Computed interface mutations in a nanobody against a TIGR02444 family protein from Rhodospirillaceae bacterium

The surface of the TIGR02444 family protein covered by the binder is a largely nonpolar helical patch (L147, A150, I151, T153, A154, L198) with a loop rim on one side (G63, P65, I66, D68, T138, N140, L143) and charged or polar helix residues on the other (E189, S193, E196). The binder is a nanobody, a single antibody domain that makes contact mainly through its three variable loops, CDR1 to CDR3. All structures and outcomes below were computed by a structure prediction model, not measured. Both chains are numbered sequentially from their first residue, not by an antibody scheme.

Target sequence: MLTDFRKRDKSTMSLAFDECPFWDFSLKVYGQEGVSTACINLQDKHILDVNIILLSMWLGHGGYPIMDHDTLMRALNVSRRWNKDIICGIRAVRLALKDDFSPISAENCENLRQSILSLEIDGEHLEQVALASTVTATPNPDLEPSLRLAICTANLGLYLTHLETKLDEKDYVDVRIILSATFPNLESEAVDSAIESLAAI

Starting nanobody sequence: EVQLVESGGGLVQAGGSLRLSCAASGSISSASAVGWYRQAPGKQRVVVASIFLNNFIYYSNSVKGRFTISRDNAKNTVYLQMNSLKPEDTAVYYCWLYTRSSTNYWGQGTQVTVSS

Predicted complex (target, then binder):
Amino acid sequence: MLTDFRKRDKSTMSLAFDECPFWDFSLKVYGQEGVSTACINLQDKHILDVNIILLSMWLGHGGYPIMDHDTLMRALNVSRRWNKDIICGIRAVRLALKDDFSPISAENCENLRQSILSLEIDGEHLEQVALASTVTATPNPDLEPSLRLAICTANLGLYLTHLETKLDEKDYVDVRIILSATFPNLESEAVDSAIESLAAI
Amino acid sequence: EVQLVESGGGLVQAGGSLRLSCAASGSISSASAVGWYRQAPGKQRVVVASIFLNNFIYYSNSVKGRFTISRDNAKNTVYLQMNSLKPEDTAVYYCWLYTRSSTNYWGQGTQVTVSS
């Protein structure tokens, strides 16, 4: 490749992200202690999509009506295609850069890996923007927290029923972590009641 | 616009039972949720039980195991069977409908009084 190559103005290559309350919510909740592990446990054991779990939480927390089946189907289609065709490709490159590529230095491989990780995170951000766009309802700001919790739980119930997934007691520990992180100001009894309602489906 | 009319309230002794009914002027089968709130004297209105579009049922902790919510979509009617009533259950009970467009509709309320 010919090298009349000067430093590229990287600011003209930046992604433009629309404001995405779902992304902001996901960063806050997923970053809380134990939540990423809880989500990954459910994903690995039951093939649950972490972004659909987070969408279920965001909608209830935000005061949206329960997802209908058509909204869930649109969300699953967005997540499946983008993840398969884009995210998995970027992640594969990031994982490959953990290997030794001498004479390319380990430091340069790690710096490139961190740049790829940044792009993978941008891809997840774009996915959540697209997931949020599948939601056509408007939120009701006047819903009380216990009802918001119930909607989160009902949304997760819709997803589990669609997958024909039965959760066990260990799985409900992970669900409890996620619900408690979504509603840190609710008493544990409210979360316990939501778990019992979920288990009864 | 949906109108909700409650019935079945009254005075009952502790340990007794009541069944509340709520007749809706429109379809409840397409609502995001239907359910019951209550407001005790001097307290805020709080959710008691709800049925969501996917038939998921939620109960508040204070009534779980004693109250049963159900609906008859053909009659556009929501029910609350209240068993093992306690004086703490004394309140005005409101039928509630939550639309897919995030709009609340409320009934006028029906008084339930549980004597000790």

In the starting design, CDR2 residues F52 and F56 covered the helical patch, and Y58 lay on A150. S32 of CDR1 and Y98, R100 and S102 of CDR3 held the loop rim, while W96 sat on L147. Framework residue K64 formed a salt bridge with target E196. This design was the first current lead.

Taken together, the mutations Y58W (CDR2) and Y98P (CDR3) were predicted to disfavor binding, by a large margin. W58 still covered A150 and added S146, but P98 lost the tyrosine's contacts with P65, N140 and L143 and its hydrogen bond to the backbone of G63. Proline has neither an aromatic ring nor a hydroxyl, which may explain part of the loss. The pose also shifted, and the starting design remained the lead.

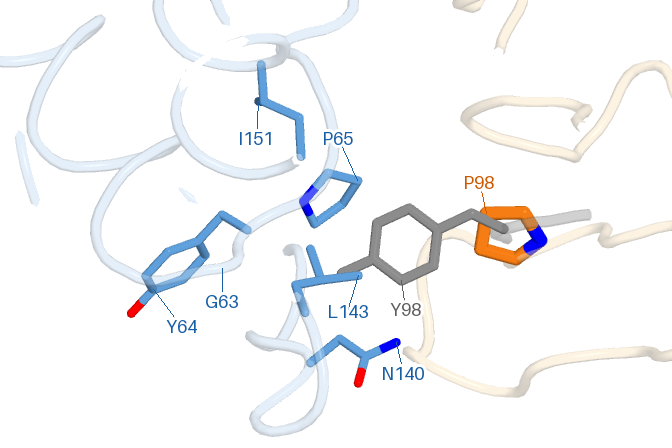
Close-up of Y98P, with the old side chain in gray, the new one in orange and target residues including G63, P65, N140 and L143 in blue. The close-ups each come from a single predicted structure, whose polar contacts are dashed; the text goes by what most predictions agree on, which may be fewer bonds.

The next entry, S32G (CDR1) with Y58W, was a predicted regression from the current lead, of plain size. S32 had rested on P65 and hydrogen-bonded through its side chain to the backbone of I66; G32 kept only a marginal contact with I66. Glycine has no side chain to make that bond, a probable contributor. W58 again reached S146 and A150, so the tryptophan's wider contact did not rescue the mutant. The lead was unchanged.

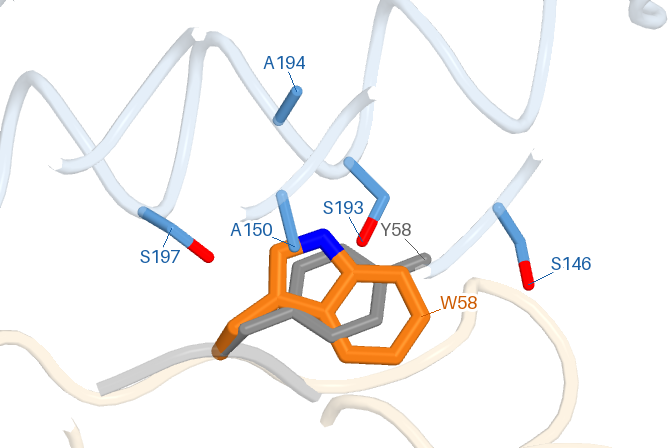
Close-up of Y58W, with target residues S146, A150, S193, A194 and S197.

F52L (CDR2) was predicted to make binding much weaker. F52 had lain across I66, L147, A150, I151 and A154, at the heart of the helical patch. With L52 the model reached no reliable placement of the binder. Leucine is also nonpolar, so the inference is that the size and aromatic ring of phenylalanine mattered here. F52 stayed in the lead.

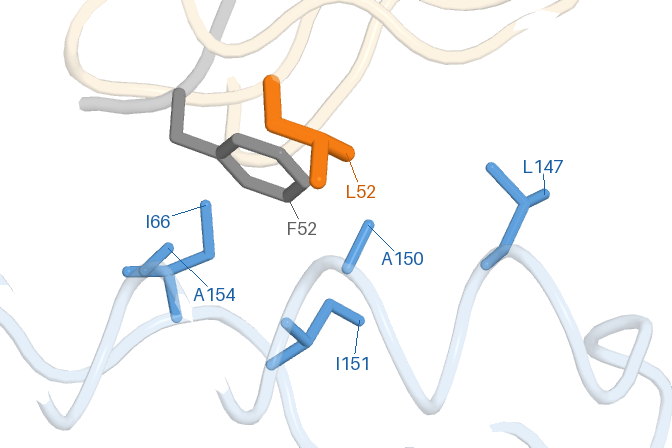
Close-up of F52L, with target residues I66, L147, A150, I151 and A154.

As a pair, N54D (CDR2) and T99S (CDR3) were predicted to disfavor binding strongly. N54 had touched I66 and hydrogen-bonded through its side chain to the backbone of A154, whereas T99 had made only slight contact with P65. The mutant had no dependable pose. Aspartate brings a negative charge to a spot beside nonpolar I66, a plausible cost, though the two mutations were not separated. Neither was carried forward.

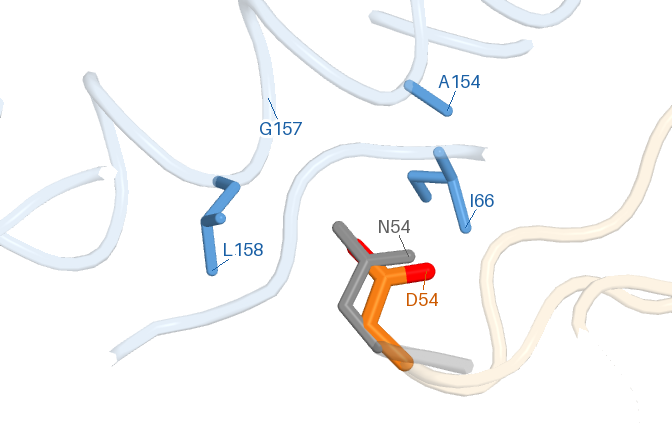
Close-up of N54D, with target residues I66, A154, G157 and L158.

The S32P (CDR1) and S102D (CDR3) entry was a large predicted regression from the current lead. S32 had its contacts with P65 and I66; S102 had touched P65 and N140, bonded through its side chain to the backbone of T138, and bonded through its own backbone to N140. The predicted complex was too uncertain to show which of these survived. Proline lacks the serine hydroxyl and aspartate adds charge, so either change could have contributed. The lead kept both serines.

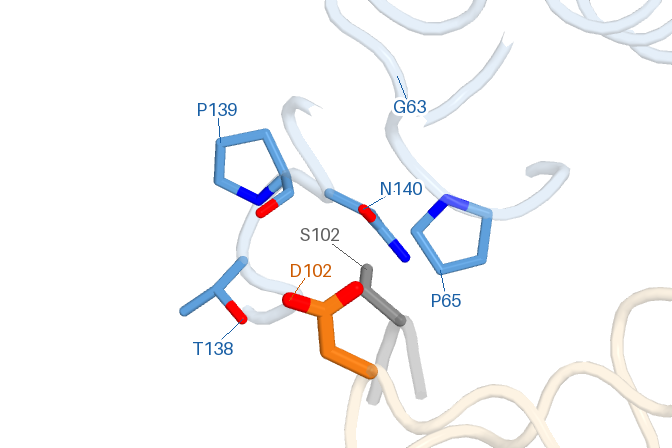
Close-up of S102D laid onto the earlier design's pose, with target residues G63, P65, T138, P139 and N140.

S32W (CDR1) was predicted to make binding much weaker. This single mutation replaced the small serine that met P65 and the backbone of I66, and the model no longer placed the nanobody with confidence. Tryptophan is far bulkier and has no hydroxyl, so it probably could not take over the serine's role. S32 was retained.

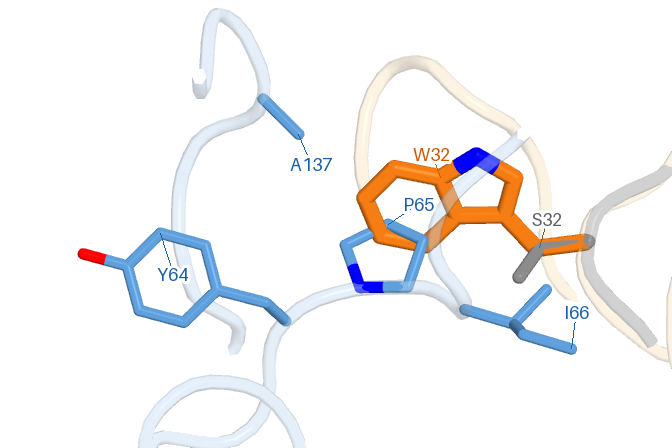
Close-up of S32W laid onto the earlier design's pose, with target residues Y64, P65, I66 and A137.

Taken on its own, F56L (CDR2) was predicted to be binding-neutral. L56 touched the same five target residues as F56 had: T153, A154, S197, L198 and I201. The side-chain hydrogen bond from binder K64 to the backbone of S193 disappeared. Both side chains are nonpolar, which may be why the exchange was tolerated. With no predicted gain, F56 stayed in the lead.

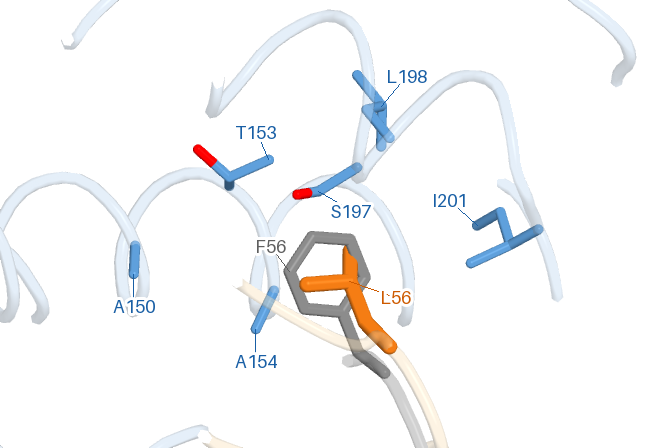
Close-up of F56L, with target residues A150, T153, A154, S197, L198 and I201.

The entry combining S32H (CDR1) and F56M (CDR2) was a large predicted regression from the current lead. It altered the loop rim at P65 and I66 and the helical patch around T153, A154 and L198 at once, and no trustworthy pose emerged. Histidine is larger than serine and lacks its hydroxyl, a possible cause, but this mutant could not assign the loss to either position. The lead was unchanged.

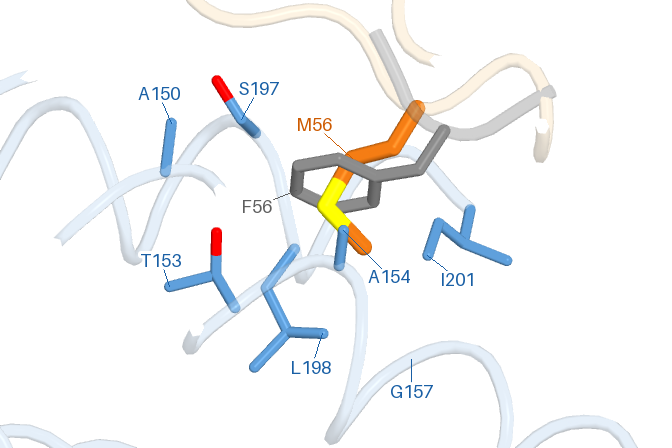
Close-up of F56M, with target residues A150, T153, A154, G157, S197, L198 and I201.

L53M and N54V, neighbors in CDR2, were together predicted to make binding much weaker. L53 had rested against D68, and N54 had bonded to the backbone of A154 while touching I66. The binder's position became unclear in the prediction. Valine cannot form a side-chain hydrogen bond, so loss of the asparagine's bond is a reasonable suspect, with the share due to L53M unknown. Both original residues were kept.

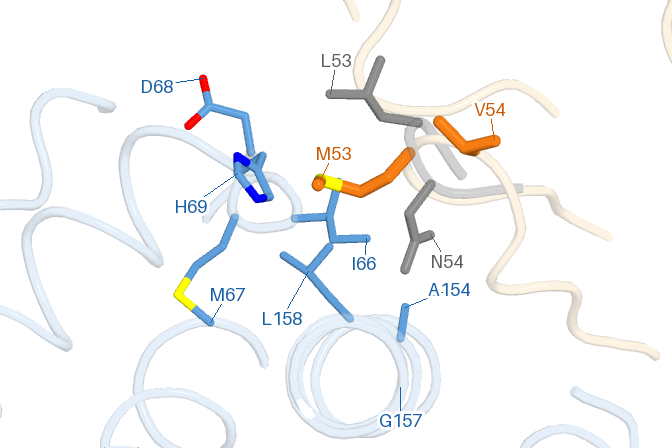
Close-up of N54V and L53M laid onto the earlier design's pose, with target residues I66, D68, A154 and L158 among those drawn.

In combination, Y59L (CDR2) and S102W (CDR3) were predicted to disfavor binding strongly. Y59 had met S193 through a backbone hydrogen bond, a contact that does not directly depend on its side chain. S102 had sat among P65, T138 and N140. No firm pose was obtained. Tryptophan is much larger than serine and may not have fitted there, but the effect of Y59L was not isolated. The lead did not change.

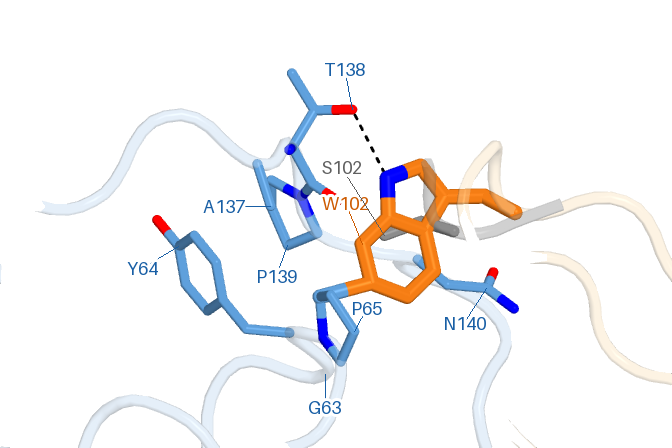
Close-up of S102W, with target residues G63, P65, T138 and N140 among those drawn.

The entry with Y98F and S102D, both in CDR3, was a large predicted regression from the current lead. Y98 had used its side chain to bond to the backbone of G63 while covering P65, N140 and L143. F98 keeps the ring but lacks the hydroxyl needed for that bond, a likely weakness. S102D changed the adjoining rim contacts at the same time, and the model could not settle the complex. Y98 and S102 remained.

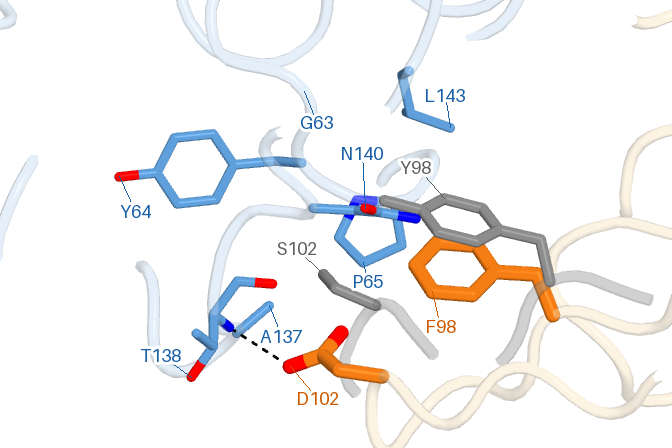
Close-up of S102D and Y98F, with target residues G63, P65, T138, N140 and L143 among those drawn.

F56M (CDR2), as a single mutation, was predicted to make binding stronger. M56 kept T153, A154, L198 and I201 but lost S197. Elsewhere, binder N61 gained contact with E189 and a side-chain hydrogen bond to its backbone, while K64 lost its bond to the backbone of S193. Methionine's flexible nonpolar chain may suit this patch. The result also casts suspicion on S32H in the earlier pair, since F56M alone was favorable. F56M was carried forward as the new lead.

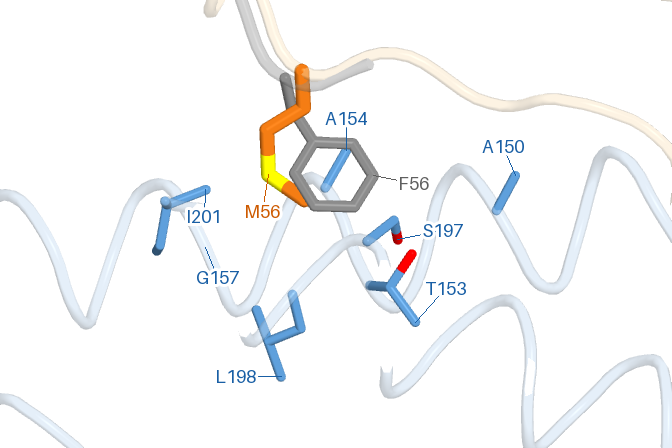
Close-up of F56M in the single mutant, with target residues T153, A154, S197, L198 and I201 among those drawn.

Added to that lead, Y58S (CDR2) and R100L (CDR3) were together predicted to favor binding. S58 made only faint contact with A150 and S197, where Y58 had covered A150. L100 gave up the arginine's salt bridge with D68 for marginal contacts with P65, I66, D68 and A137. M56 exchanged L198 for S197, I57 gained a backbone hydrogen bond to S197, and the N61 contacts vanished. The contacts do not clearly explain the gain, nor which mutation caused it. Both were carried forward.

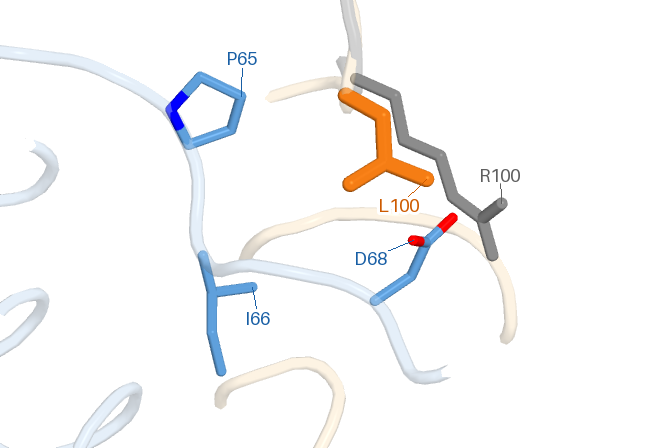
Close-up of R100L, with target residues P65, I66 and D68.

The entry with M56F and S58Y, both in CDR2, was a predicted regression from the current lead, of plain size. It restored the two starting residues while keeping L100. F56 regained L198, Y58 again covered A150, F52 regained I66, and K64 regained its bond to the backbone of S193. More contacts therefore did not mean stronger predicted binding, and the contacts offer no clear reason. M56 and S58 stayed in the lead.

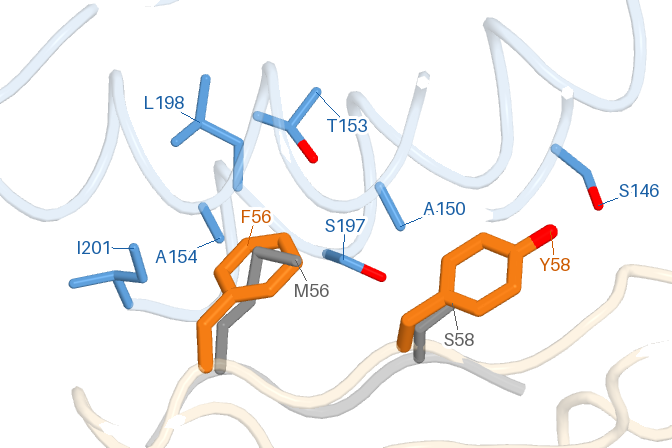
Close-up of M56F and S58Y, with target residues S146, A150, T153, A154, S197, L198 and I201.

M56V (CDR2) and S102F (CDR3) were together predicted to make binding much weaker. M56 had covered T153, A154, S197 and I201, and S102 had bonded to the backbone of T138 and, through its own backbone, to N140. The prediction gave no credible arrangement. Phenylalanine is bulky and has no hydroxyl, which probably suits the serine's place poorly, but valine's shorter side chain could also have contributed. The lead was kept.

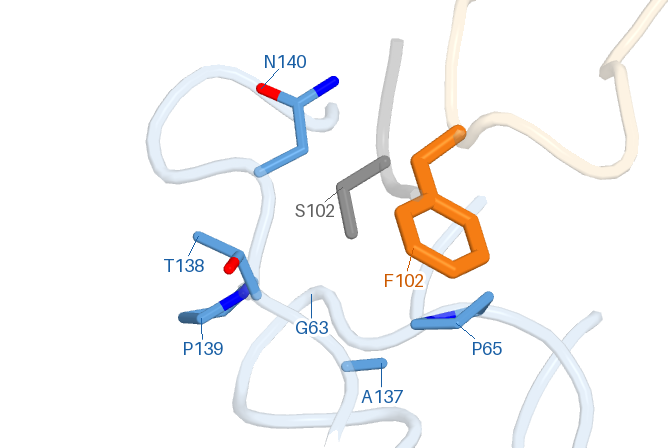
Close-up of S102F, with target residues G63, P65, A137, T138, P139 and N140.

Jointly, S102F and N104F, both in CDR3, were predicted to disfavor binding strongly. N104 had only grazed N140 and L143, whereas S102 had held T138 and N140 by hydrogen bonds. The pose was again unreliable. Two large aromatic side chains may have crowded this rim, though their effects could not be told apart. Neither was carried forward.

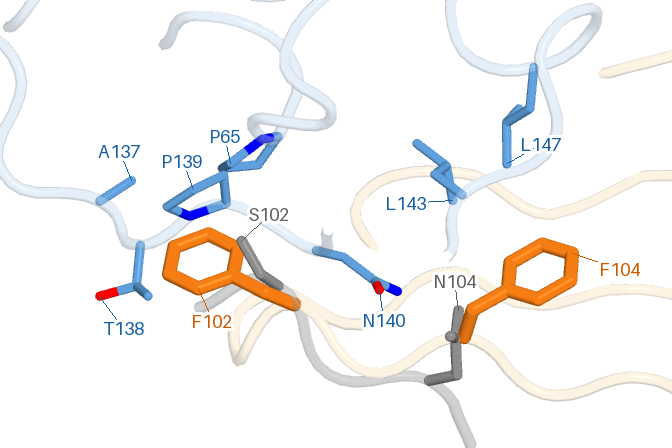
Close-up of S102F and N104F, with target residues P65, T138, N140, L143 and L147 among those drawn.

The entry with F52R (CDR2) and S101D (CDR3) was a large predicted regression from the current lead. F52 had covered L147, A150, I151 and A154, while S101 had only skimmed T138. The model found no convincing pose. A positively charged arginine is poorly matched to that nonpolar patch, the likelier problem, although S101D was not tested apart. F52 and S101 were retained.

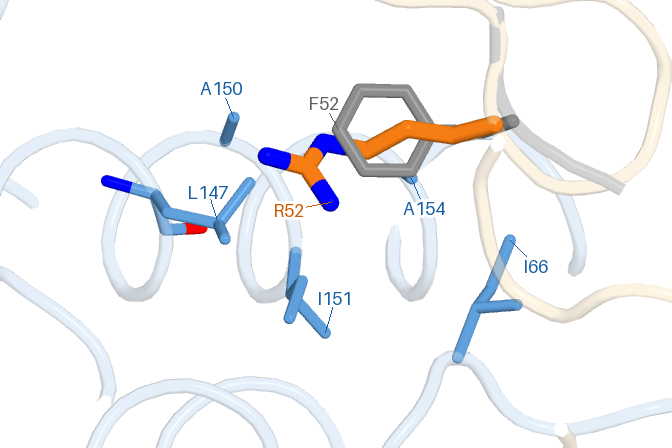
Close-up of F52R laid onto the earlier design's pose, with target residues I66, L147, A150, I151 and A154.

S58Y (CDR2) and N104E (CDR3) were together predicted to make binding stronger. Y58 again covered A150, and E104 rested against L143, where N104 had made only slight contact. M56 regained L198, while Y37 lost a hydrogen bond to E144, Y98 lost its contact with N140, and S102 lost its backbone bond to N140. The larger side chains at 58 and 104 may have offset those losses, but their shares are unknown. Both mutations were carried forward.

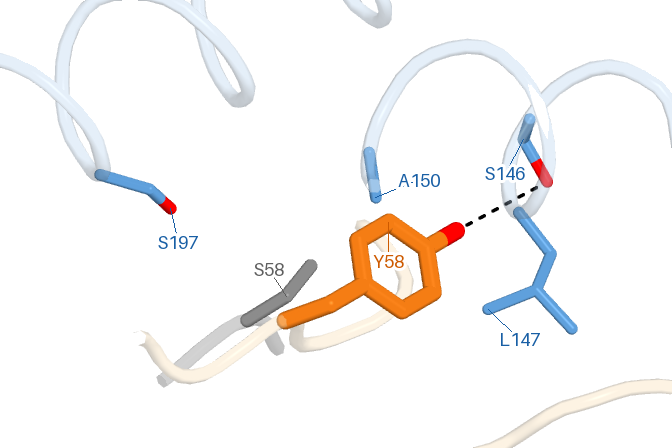
Close-up of S58Y, with target residues S146, L147, A150 and S197.

The best design was therefore the starting nanobody with F56M, R100L and N104E; position 58 had returned to tyrosine. It was predicted to bind far better than the start, with a confidently modeled interface.

Final nanobody sequence: EVQLVESGGGLVQAGGSLRLSCAASGSISSASAVGWYRQAPGKQRVVVASIFLNNMIYYSNSVKGRFTISRDNAKNTVYLQMNSLKPEDTAVYYCWLYTLSSTEYWGQGTQVTVSS

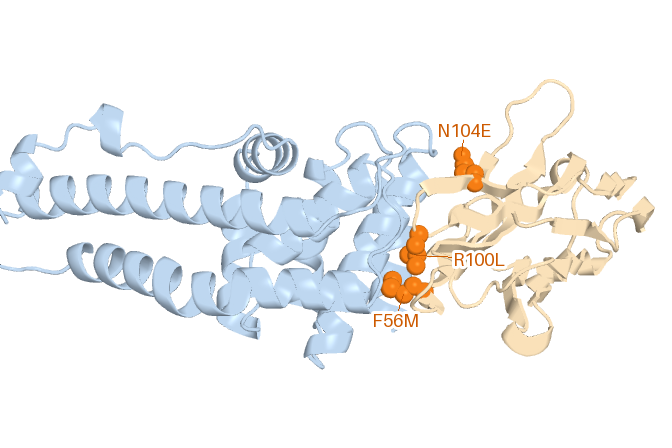
The whole final complex, with the target in pale blue, the binder in pale orange and the side chains that differ from the start as orange spheres.

For this target, the predictions favor a large aromatic residue at binder position 52, over L147, A150, I151 and A154; leucine failed there alone, and arginine failed in a pair. Position 56 favors a flexible nonpolar side chain: methionine surpassed phenylalanine, leucine merely matched it, and valine remains unresolved. At the loop rim, S32 is best kept, since glycine, proline, tryptophan and histidine all accompanied losses, with tryptophan tested alone. S102 also looks worth keeping, as aspartate, tryptophan and phenylalanine all failed there, though always beside another mutation. N54 and Y98 pair side-chain hydrogen bonds with nonpolar contact, and their replacements fared badly, again only in pairs. Position 58 is less settled: tyrosine and serine each appeared in improved designs, and tryptophan only in weaker ones. Leucine at 100 and glutamate at 104 were accepted in favorable combinations, so the salt bridge to D68 seems dispensable, while K64 still pairs with E196 in the final model. The main things to avoid are charge over the helical patch and bulk in place of the small rim serines.